# Reshaping an antibody against an Rv3235 family protein

The surface covered by this antibody was a sheet of strands with a helix alongside, on an Rv3235 family protein from Nocardiaceae. The sheet offered a hydrophobic patch bordered by arginines, while the helix presented polar side chains.

Target sequence: MTPGERQASDDAQRGAEHALRLILEVLDRRRATARLGGLFTPTVVESLKTLVNSQPPGQSLGTASLRRVHVSRCAKNSAEVFGTYARGPRIFAVAARLEYRKTARHSGWTVTSVRIR

Starting antibody Fv: VH: QVQLEQSGAEVKKPGSSVKVSCKASGPSFERAAISWVRQAPGQGLEWMGRILVIFDFTNYAQKFQGRVTFTADKSTATSYMELRSLKSEDTAVYYCARSIDEFGLTGFDVWGLGTTVTVSS VL: DIVMTQSPLSLPVIPGEPASISCRSSQSVVYYDGDNYLDWYLQKPGQSPQLLIYLASNRASGVPDRFSGSGSGTDFTLTISRVEAEDVGVYYCLQAVQASSATFGGGTKLEIK

In silico complex, binder last:
Amino acid sequence: MTPGERQASDDAQRGAEHALRLILEVLDRRRATARLGGLFTPTVVESLKTLVNSQPPGQSLGTASLRRVHVSRCAKNSAEVFGTYARGPRIFAVAARLEYRKTARHSGWTVTSVRIR
Amino acid sequence: QVQLEQSGAEVKKPGSSVKVSCKASGPSFERAAISWVRQAPGQGLEWMGRILVIFDFTNYAQKFQGRVTFTADKSTATSYMELRSLKSEDTAVYYCARSIDEFGLTGFDVWGLGTTVTVSS
Amino acid sequence: DIVMTQSPLSLPVIPGEPASISCRSSQSVVYYDGDNYLDWYLQKPGQSPQLLIYLASNRASGVPDRFSGSGSGTDFTLTISRVEAEDVGVYYCLQAVQASSATFGGGTKLEIK
């Protein structure tokens, strides 16, 4: 693996971990969806609002703690992400799709879909 | 206690497809990670991929990408492996296996008995 | 893909004596969470594989404590402190550090002298 390939892989992993932590903070009402910036598409932001308002799975069990994050690159500019998190004694799952976007103003990984169970 | 029951042996012609079923008994099928592993006669084990049932989240080994499809039916607690465009070198015993941890990616602690697929003209 | 190399390919042993099986990966199997995604399996003659060790060193339920796993990064060892006749079969290591890829080693056949 070349240094450039290693750096890109590390960046995708860090980006996915960061994105999933932000999602969990939103679900726990520790971060407003307005504070997500450009890391999430408007469609995902609306999905998160809906989930918060309808009470996330296992909310009564305590604060979510991110456990494992696995990134699968499925194309040059897209990745599938699977993660787990704990609330008290119970483990929950999250899946996301990330797309790498390069615009005149910035470049980086953006979350384009999220599923939480 | 989880057990995995696989469908019976199949004899197929080259170019055809096979679909092997893997029915899980016991609770929590939705939280399962099911891997498919094959073993050609006299050969070692070969990982084909996995499905995380909760989201139909699949990972396929590069060798099989485009030729294999994993699905799961939560209502019957059954997962399926379909392998297309069969060749004689696809003759093997096909196993399903479940990971020890919920949503886990490794640690296959429950295995089916295997399904023999024979590809011959 | 990560290449997994097992040695030896064949391991004749005398019952009661120790045995060691080596597994080496072409790349580190340590994931960002710090765990070594390395399993050991035994396939006894005519049977499905069975899990012995997962995440490098955790013994699966029901596996005798004469089996132990060690190593990290790229070099791993399965140790059987006192081989019994029922331990015959083919031993496989598996790496699964990347979600999209998992690779078995080529196998080590343990047999009684």

All structures and effects described here came from computation, with no experimental measurement. Binder residues are labelled HC (heavy chain) or LC (light chain) and numbered sequentially along each chain; unlabelled residues belong to the target.

Initially, HC L52, F55, F57 and F103 gathered around target F82. LC Y31 and Y32 reached the helix, and LC Y37 hydrogen-bonded to R68. Each mutant was compared with the baseline, the best design up to that point.

## HC L to D at position 105

This mutant ranked far lower and was dropped. The leucine, in CDR-H3, had rested against H70. Trading that packing for a charge may have been costly, but the mutant could not be placed reliably on the target.

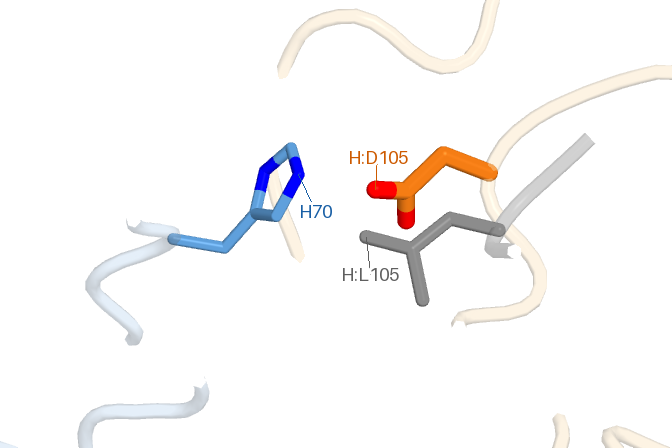
HC L to D at position 105 beside H70, with the old side chain gray, the new one orange and target residues blue. Only one of the repeated predictions is pictured each time, with dashes for its possible hydrogen bonds; some don't hold up in repeat predictions, and the text doesn't count them.

## LC Y to S at position 31 and Y to F at position 37

Predicted binding was much weaker, so both tyrosines stayed. LC Y31 had packed against Q13 and H70 and hydrogen-bonded to Q13 and the V71 backbone. Serine lacks that reach, and phenylalanine lacks the hydroxyl that LC Y37 could offer R68. The swaps could not be judged separately, and no dependable pose emerged.

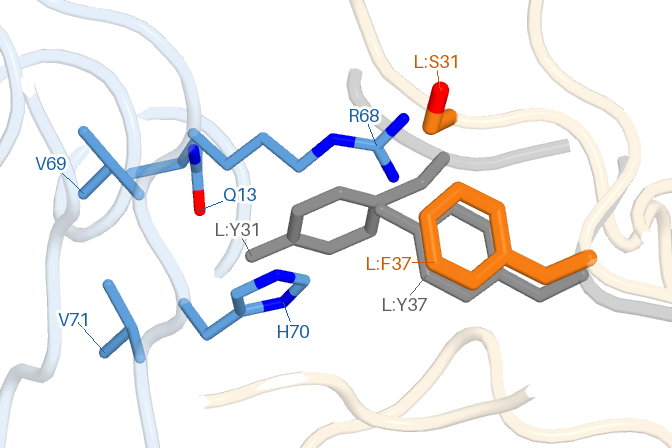
LC Y to S at position 31 and Y to F at position 37, near Q13, R68, H70 and V71.

## HC L to M at position 52

The predicted effect was neutral, and leucine remained. Both side chains leaned on F82, suggesting that this CDR-H2 site accepted more than one hydrophobic shape.

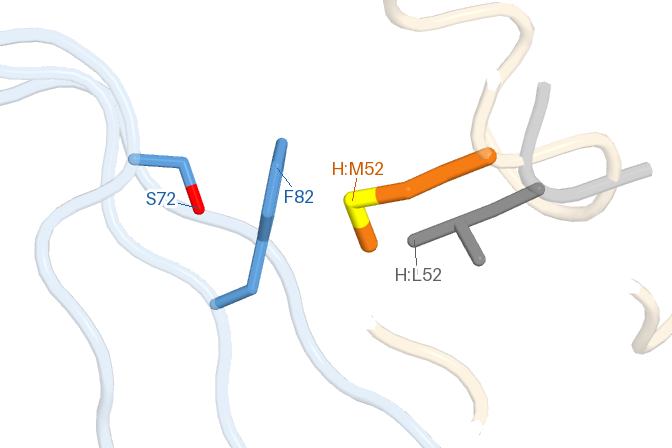
HC L to M at position 52, with S72 and F82.

## LC A to P at position 99

Proline was expected to hurt this baseline and was set aside. The alanine, in CDR-L3, had only grazed H70 and S72. Proline's constrained backbone may have suited the loop poorly in this setting, although its placement was too uncertain to tell.

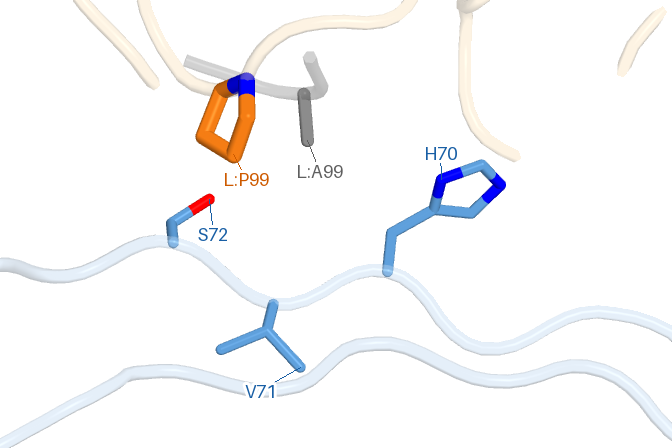
LC A to P at position 99, with H70, V71 and S72.

## LC A to N at position 96

The asparagine mutant ranked higher and became the baseline. Neither residue touched the target consistently, but the neighbouring LC V97 gained a backbone hydrogen bond to H70. The benefit was probably indirect, through the shape of CDR-L3.

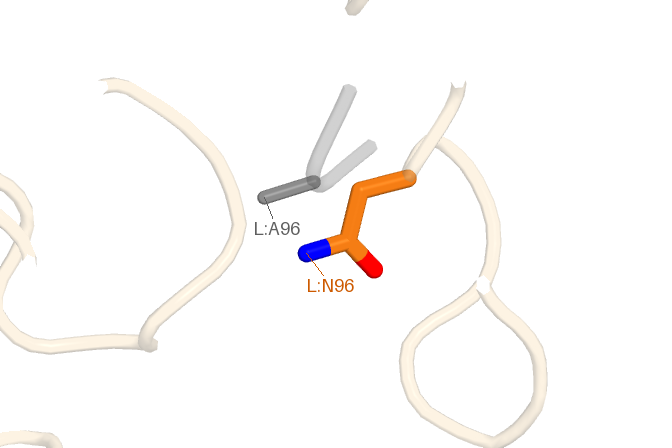
LC A to N at position 96, with no target residue near enough to draw.

## HC F to H at position 57; LC Q to L at position 98

The pair had a large negative predicted effect and was discarded. HC F57 had covered S72, R73, E80 and F82, while LC Q98 touched M1. A smaller, more polar ring may have covered the sheet poorly, but no reliable pose emerged, and either swap could have contributed.

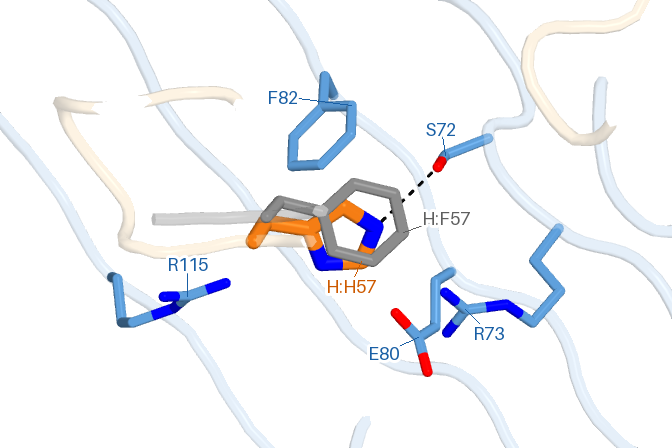
HC F to H at position 57, with S72, R73, E80 and F82.

## HC R to H at position 31 and F to L at position 103; LC Y to L at position 31

This combination ranked far below the baseline, which stood. HC R31 had hydrogen-bonded to the I91 backbone, HC F103 had lain across R68, H70, F82, G83 and T84, and LC Y31 had linked helix and sheet. Losing aromatic surface was a plausible cause, though the mutant gave no trustworthy structure.

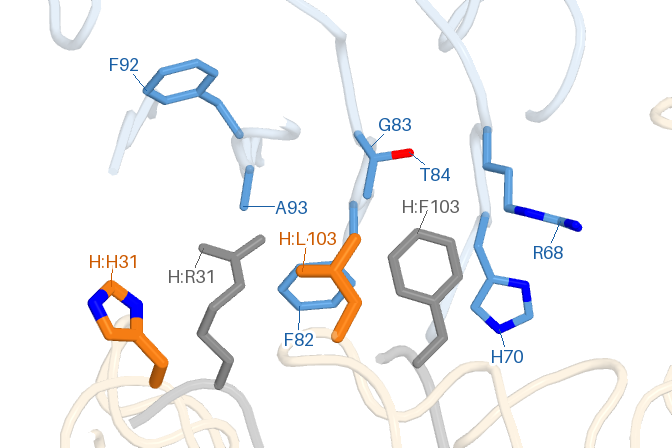
HC R to H at position 31 and F to L at position 103, near R68, H70, F82 and T84.

## HC F to V at position 57

Valine made predicted binding much weaker, so phenylalanine stayed. The new contacts could not be modelled confidently, but a short, branched side chain presumably could not span S72, R73, E80 and F82 as the ring had.

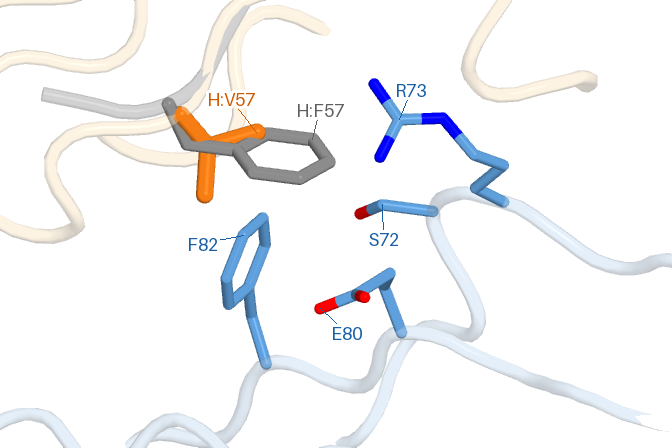
HC F to V at position 57, with S72, R73, E80 and F82.

## HC E to D at position 102 and F to M at position 108; LC Y to S at position 32

Together these swaps were expected to help, and all were carried forward. Local contacts did not explain it: HC D102 lost the glutamate's salt bridge to R68, LC S32 gave up D10 and Q13 and only brushed E17, and HC position 108 had no stable contact either way.

The antibody shifted, however. HC E30 gained a salt bridge to R117, HC L52 reached H70 and HC I54 reached F82. These gains may have outweighed the losses, which also included contacts with R73 and a backbone hydrogen bond from HC F55 to R115.

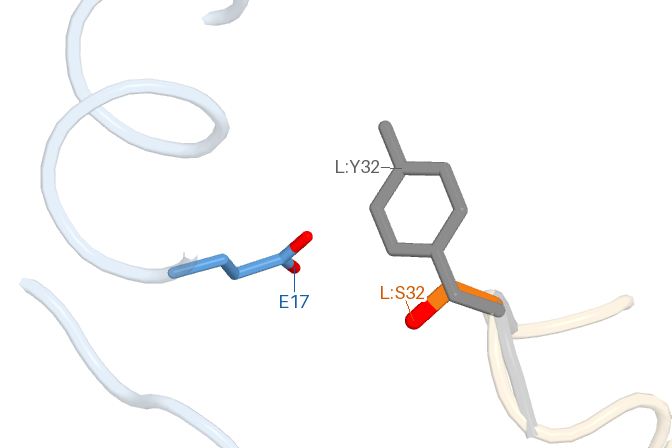
LC Y to S at position 32, with E17.

## HC L to I at position 52; LC Y to E at position 37

The ranking was about the same, and neither swap was kept. HC I52 retained F82 but lost H70. LC E37 replaced packing on R68 with a salt bridge, and LC D33 and D35 also paired with that arginine, while LC N96 lost its backbone hydrogen bond to it. The lost contacts and the cost of desolvating charges may have cancelled the gains.

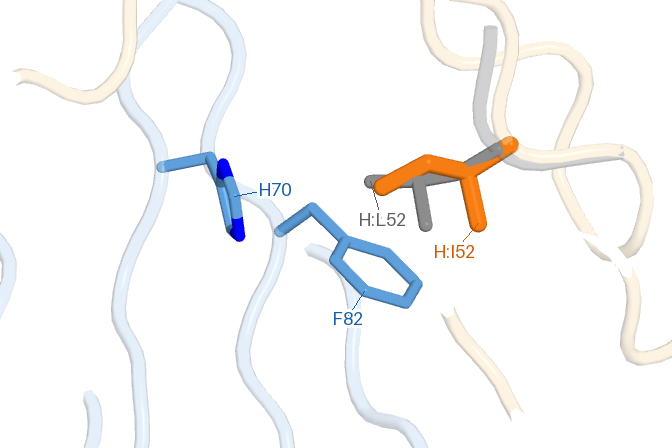
HC L to I at position 52, with H70 and F82.

## HC A to S at position 32 and L to M at position 52; LC N to D at position 96

Predicted binding was stronger, making this mutant the baseline. LC D96 kept the backbone hydrogen bond to R68 and added a salt bridge to it. HC M52 covered H70 and F82 as leucine had, and HC position 32 still lacked a stable contact. The charge pair was the likeliest explanation, but it was not tested alone.

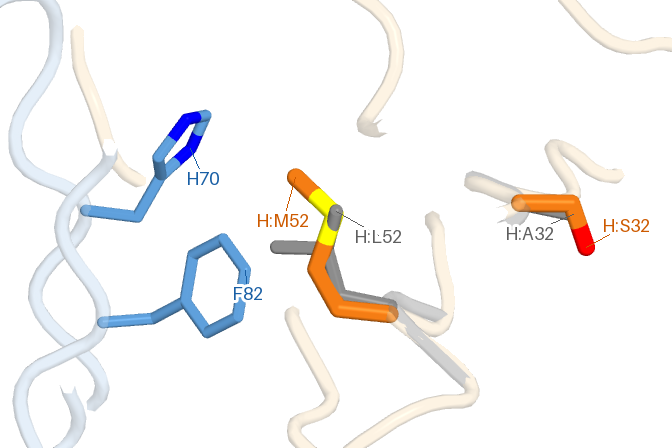
HC A to S at position 32 and L to M at position 52, with H70 and F82.

## HC L to D at position 105

On this baseline, aspartate left predicted binding essentially unchanged and was not adopted. The leucine now lay against I91 instead of H70, and aspartate exchanged that contact for a salt bridge to R67. The altered surroundings probably explained why a previously damaging swap was tolerated.

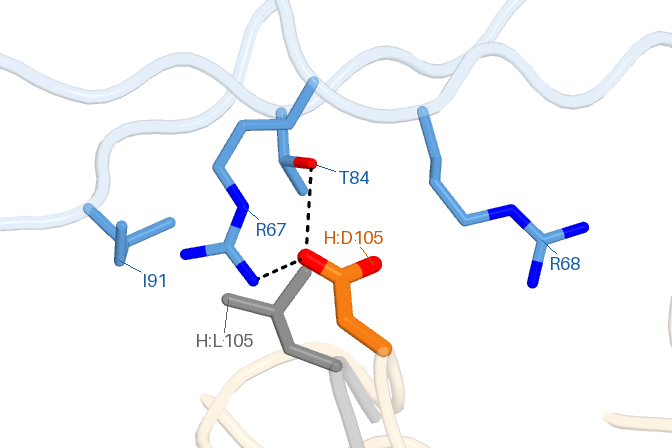
HC L to D at position 105, with R67, R68, T84 and I91.

## HC M to F at position 52 and I to V at position 54

This mutant ranked about level with the baseline, which was retained. HC F52 still met H70 and F82, while the shorter HC V54 kept F82 and R117 but lost A93. Preserving most of the hydrophobic coverage apparently sufficed.

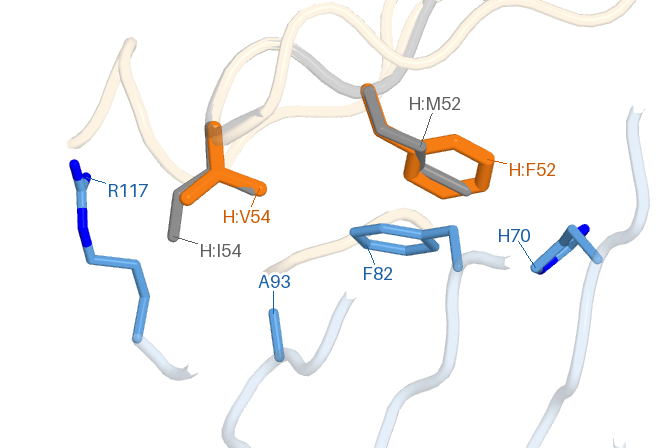
HC M to F at position 52 and I to V at position 54, with H70, F82, A93 and R117.

## HC L to D at position 105; LC A to P at position 99

The predicted effect was positive, and both swaps entered the baseline. HC D105 traded I91 packing for salt bridges to R67 and R68. LC P99 settled against S9 and Q13 on the helix, giving up alanine's packing and backbone hydrogen bond with H70. Next door, LC Q98 gained hydrogen bonds to R68 and H70 and packed against the latter.

Because the aspartate alone had been neutral on the same baseline, adding proline appeared to make the difference, perhaps by repositioning CDR-L3. Its earlier negative effect suggested a dependence on the surrounding residues and pose.

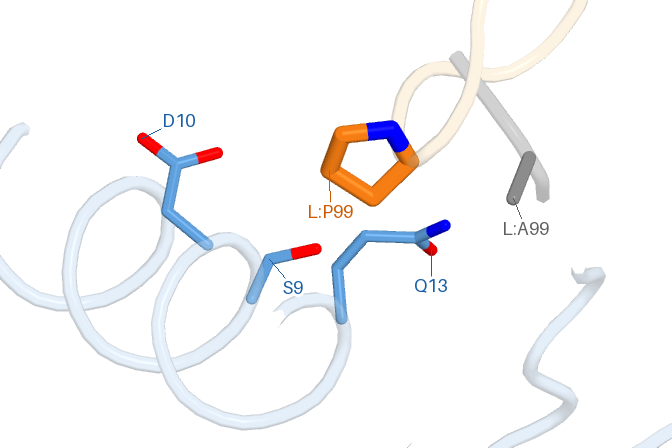
LC A to P at position 99, with S9, D10 and Q13.

## LC Y to I at position 31 and P to A at position 99

The mutant ranked lower and was left behind. LC Y31 had hydrogen-bonded to Q13, E17 and the V69 backbone, whereas isoleucine only skimmed R67 and R68. LC A99 lost the proline's helix contacts. The pose shifted too, breaking the HC D105 bridge to R68 and the LC Q98 hydrogen bonds. Either swap could have disturbed this network.

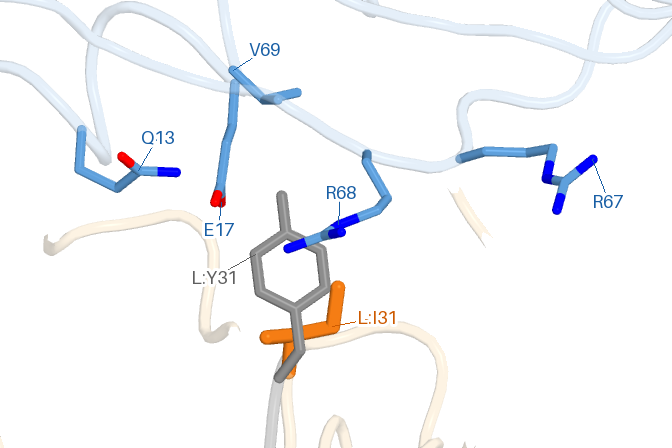
LC Y to I at position 31, with Q13, E17, R67, R68 and V69.

## HC M to I at position 52, I to W at position 54 and F to S at position 57

These swaps were expected to hurt greatly, and none was kept. HC I52 lost H70, HC W54 retained only R117, and HC S57 touched just F82 where phenylalanine had spanned neighbouring strands. The antibody moved, losing the HC E30 bridge to R117 and the HC R31 bond to I91. New contacts, including a salt bridge from HC D56 to R73, apparently could not replace the hydrophobic coverage.

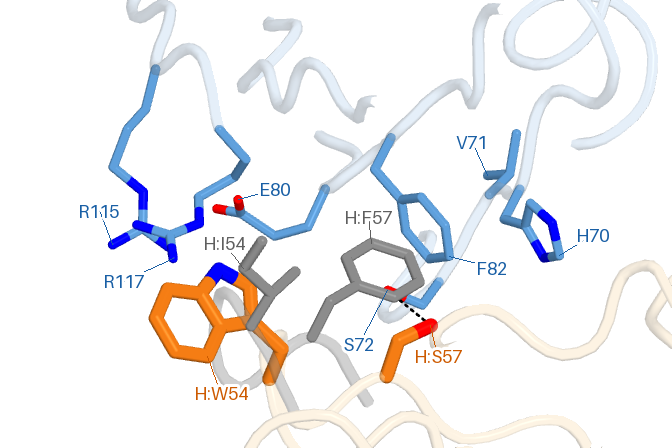
HC I to W at position 54 and F to S at position 57, with H70, E80, F82 and R117.

## LC Y to F at position 31

Removing just the hydroxyl weakened predicted binding, so tyrosine stayed. The new ring packed against E17, R68 and V69, but the hydrogen bonds to Q13, E17 and the V69 backbone disappeared. HC D105 and LC Q98 also lost their polar links to R68. A new hydrogen bond from LC S32 to E17 seemingly could not compensate.

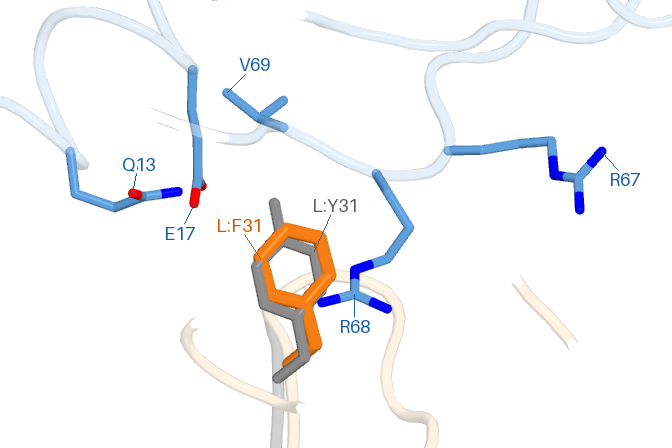
LC Y to F at position 31, with Q13, E17, R68 and V69.

## What this target wants from a binder

The best design was the baseline reached by combining HC L to D at position 105 with LC A to P at position 99. It also carried HC S32, M52, D102 and M108, and LC S32 and D96. It ranked far higher than the start, with a confidently predicted interface.

Final sequence: VH: QVQLEQSGAEVKKPGSSVKVSCKASGPSFERSAISWVRQAPGQGLEWMGRIMVIFDFTNYAQKFQGRVTFTADKSTATSYMELRSLKSEDTAVYYCARSIDDFGDTGMDVWGLGTTVTVSS VL: DIVMTQSPLSLPVIPGEPASISCRSSQSVVYSDGDNYLDWYLQKPGQSPQLLIYLASNRASGVPDRFSGSGSGTDFTLTISRVEAEDVGVYYCLQDVQPSSATFGGGTKLEIK

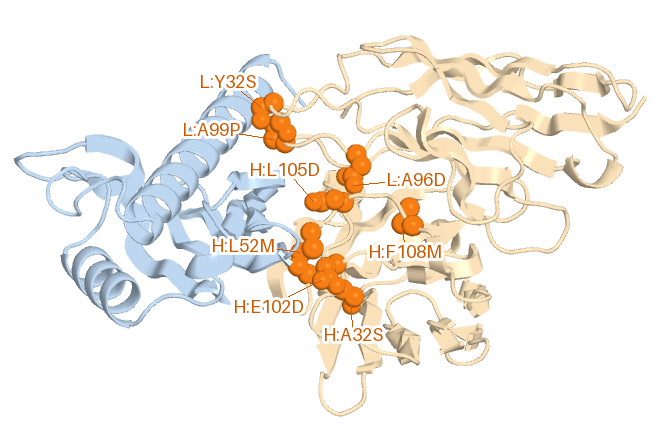
The final complex, with the target pale blue, the binder pale orange and side chains that differ from the start as orange spheres.

The predictions favored a hydrophobic cover over F82 and its neighbours, supplied by HC M52, I54, F55, F57 and F103. HC position 52 tolerated several hydrophobic side chains, whereas every mutant lacking HC F57 ranked far lower.

Around that patch, the favored designs placed acids against arginines: HC E30 at R117, HC D105 at R67 and R68, and LC D96 at R68. Toward the helix, the predictions favored tyrosine with its hydroxyl at LC position 31 and, in the later pose, proline at LC position 99. They argued against shrinking HC F57, replacing LC Y31, or trading packing for an acid with no positive partner in reach. Even with such a partner, extra salt bridges did not always strengthen predicted binding.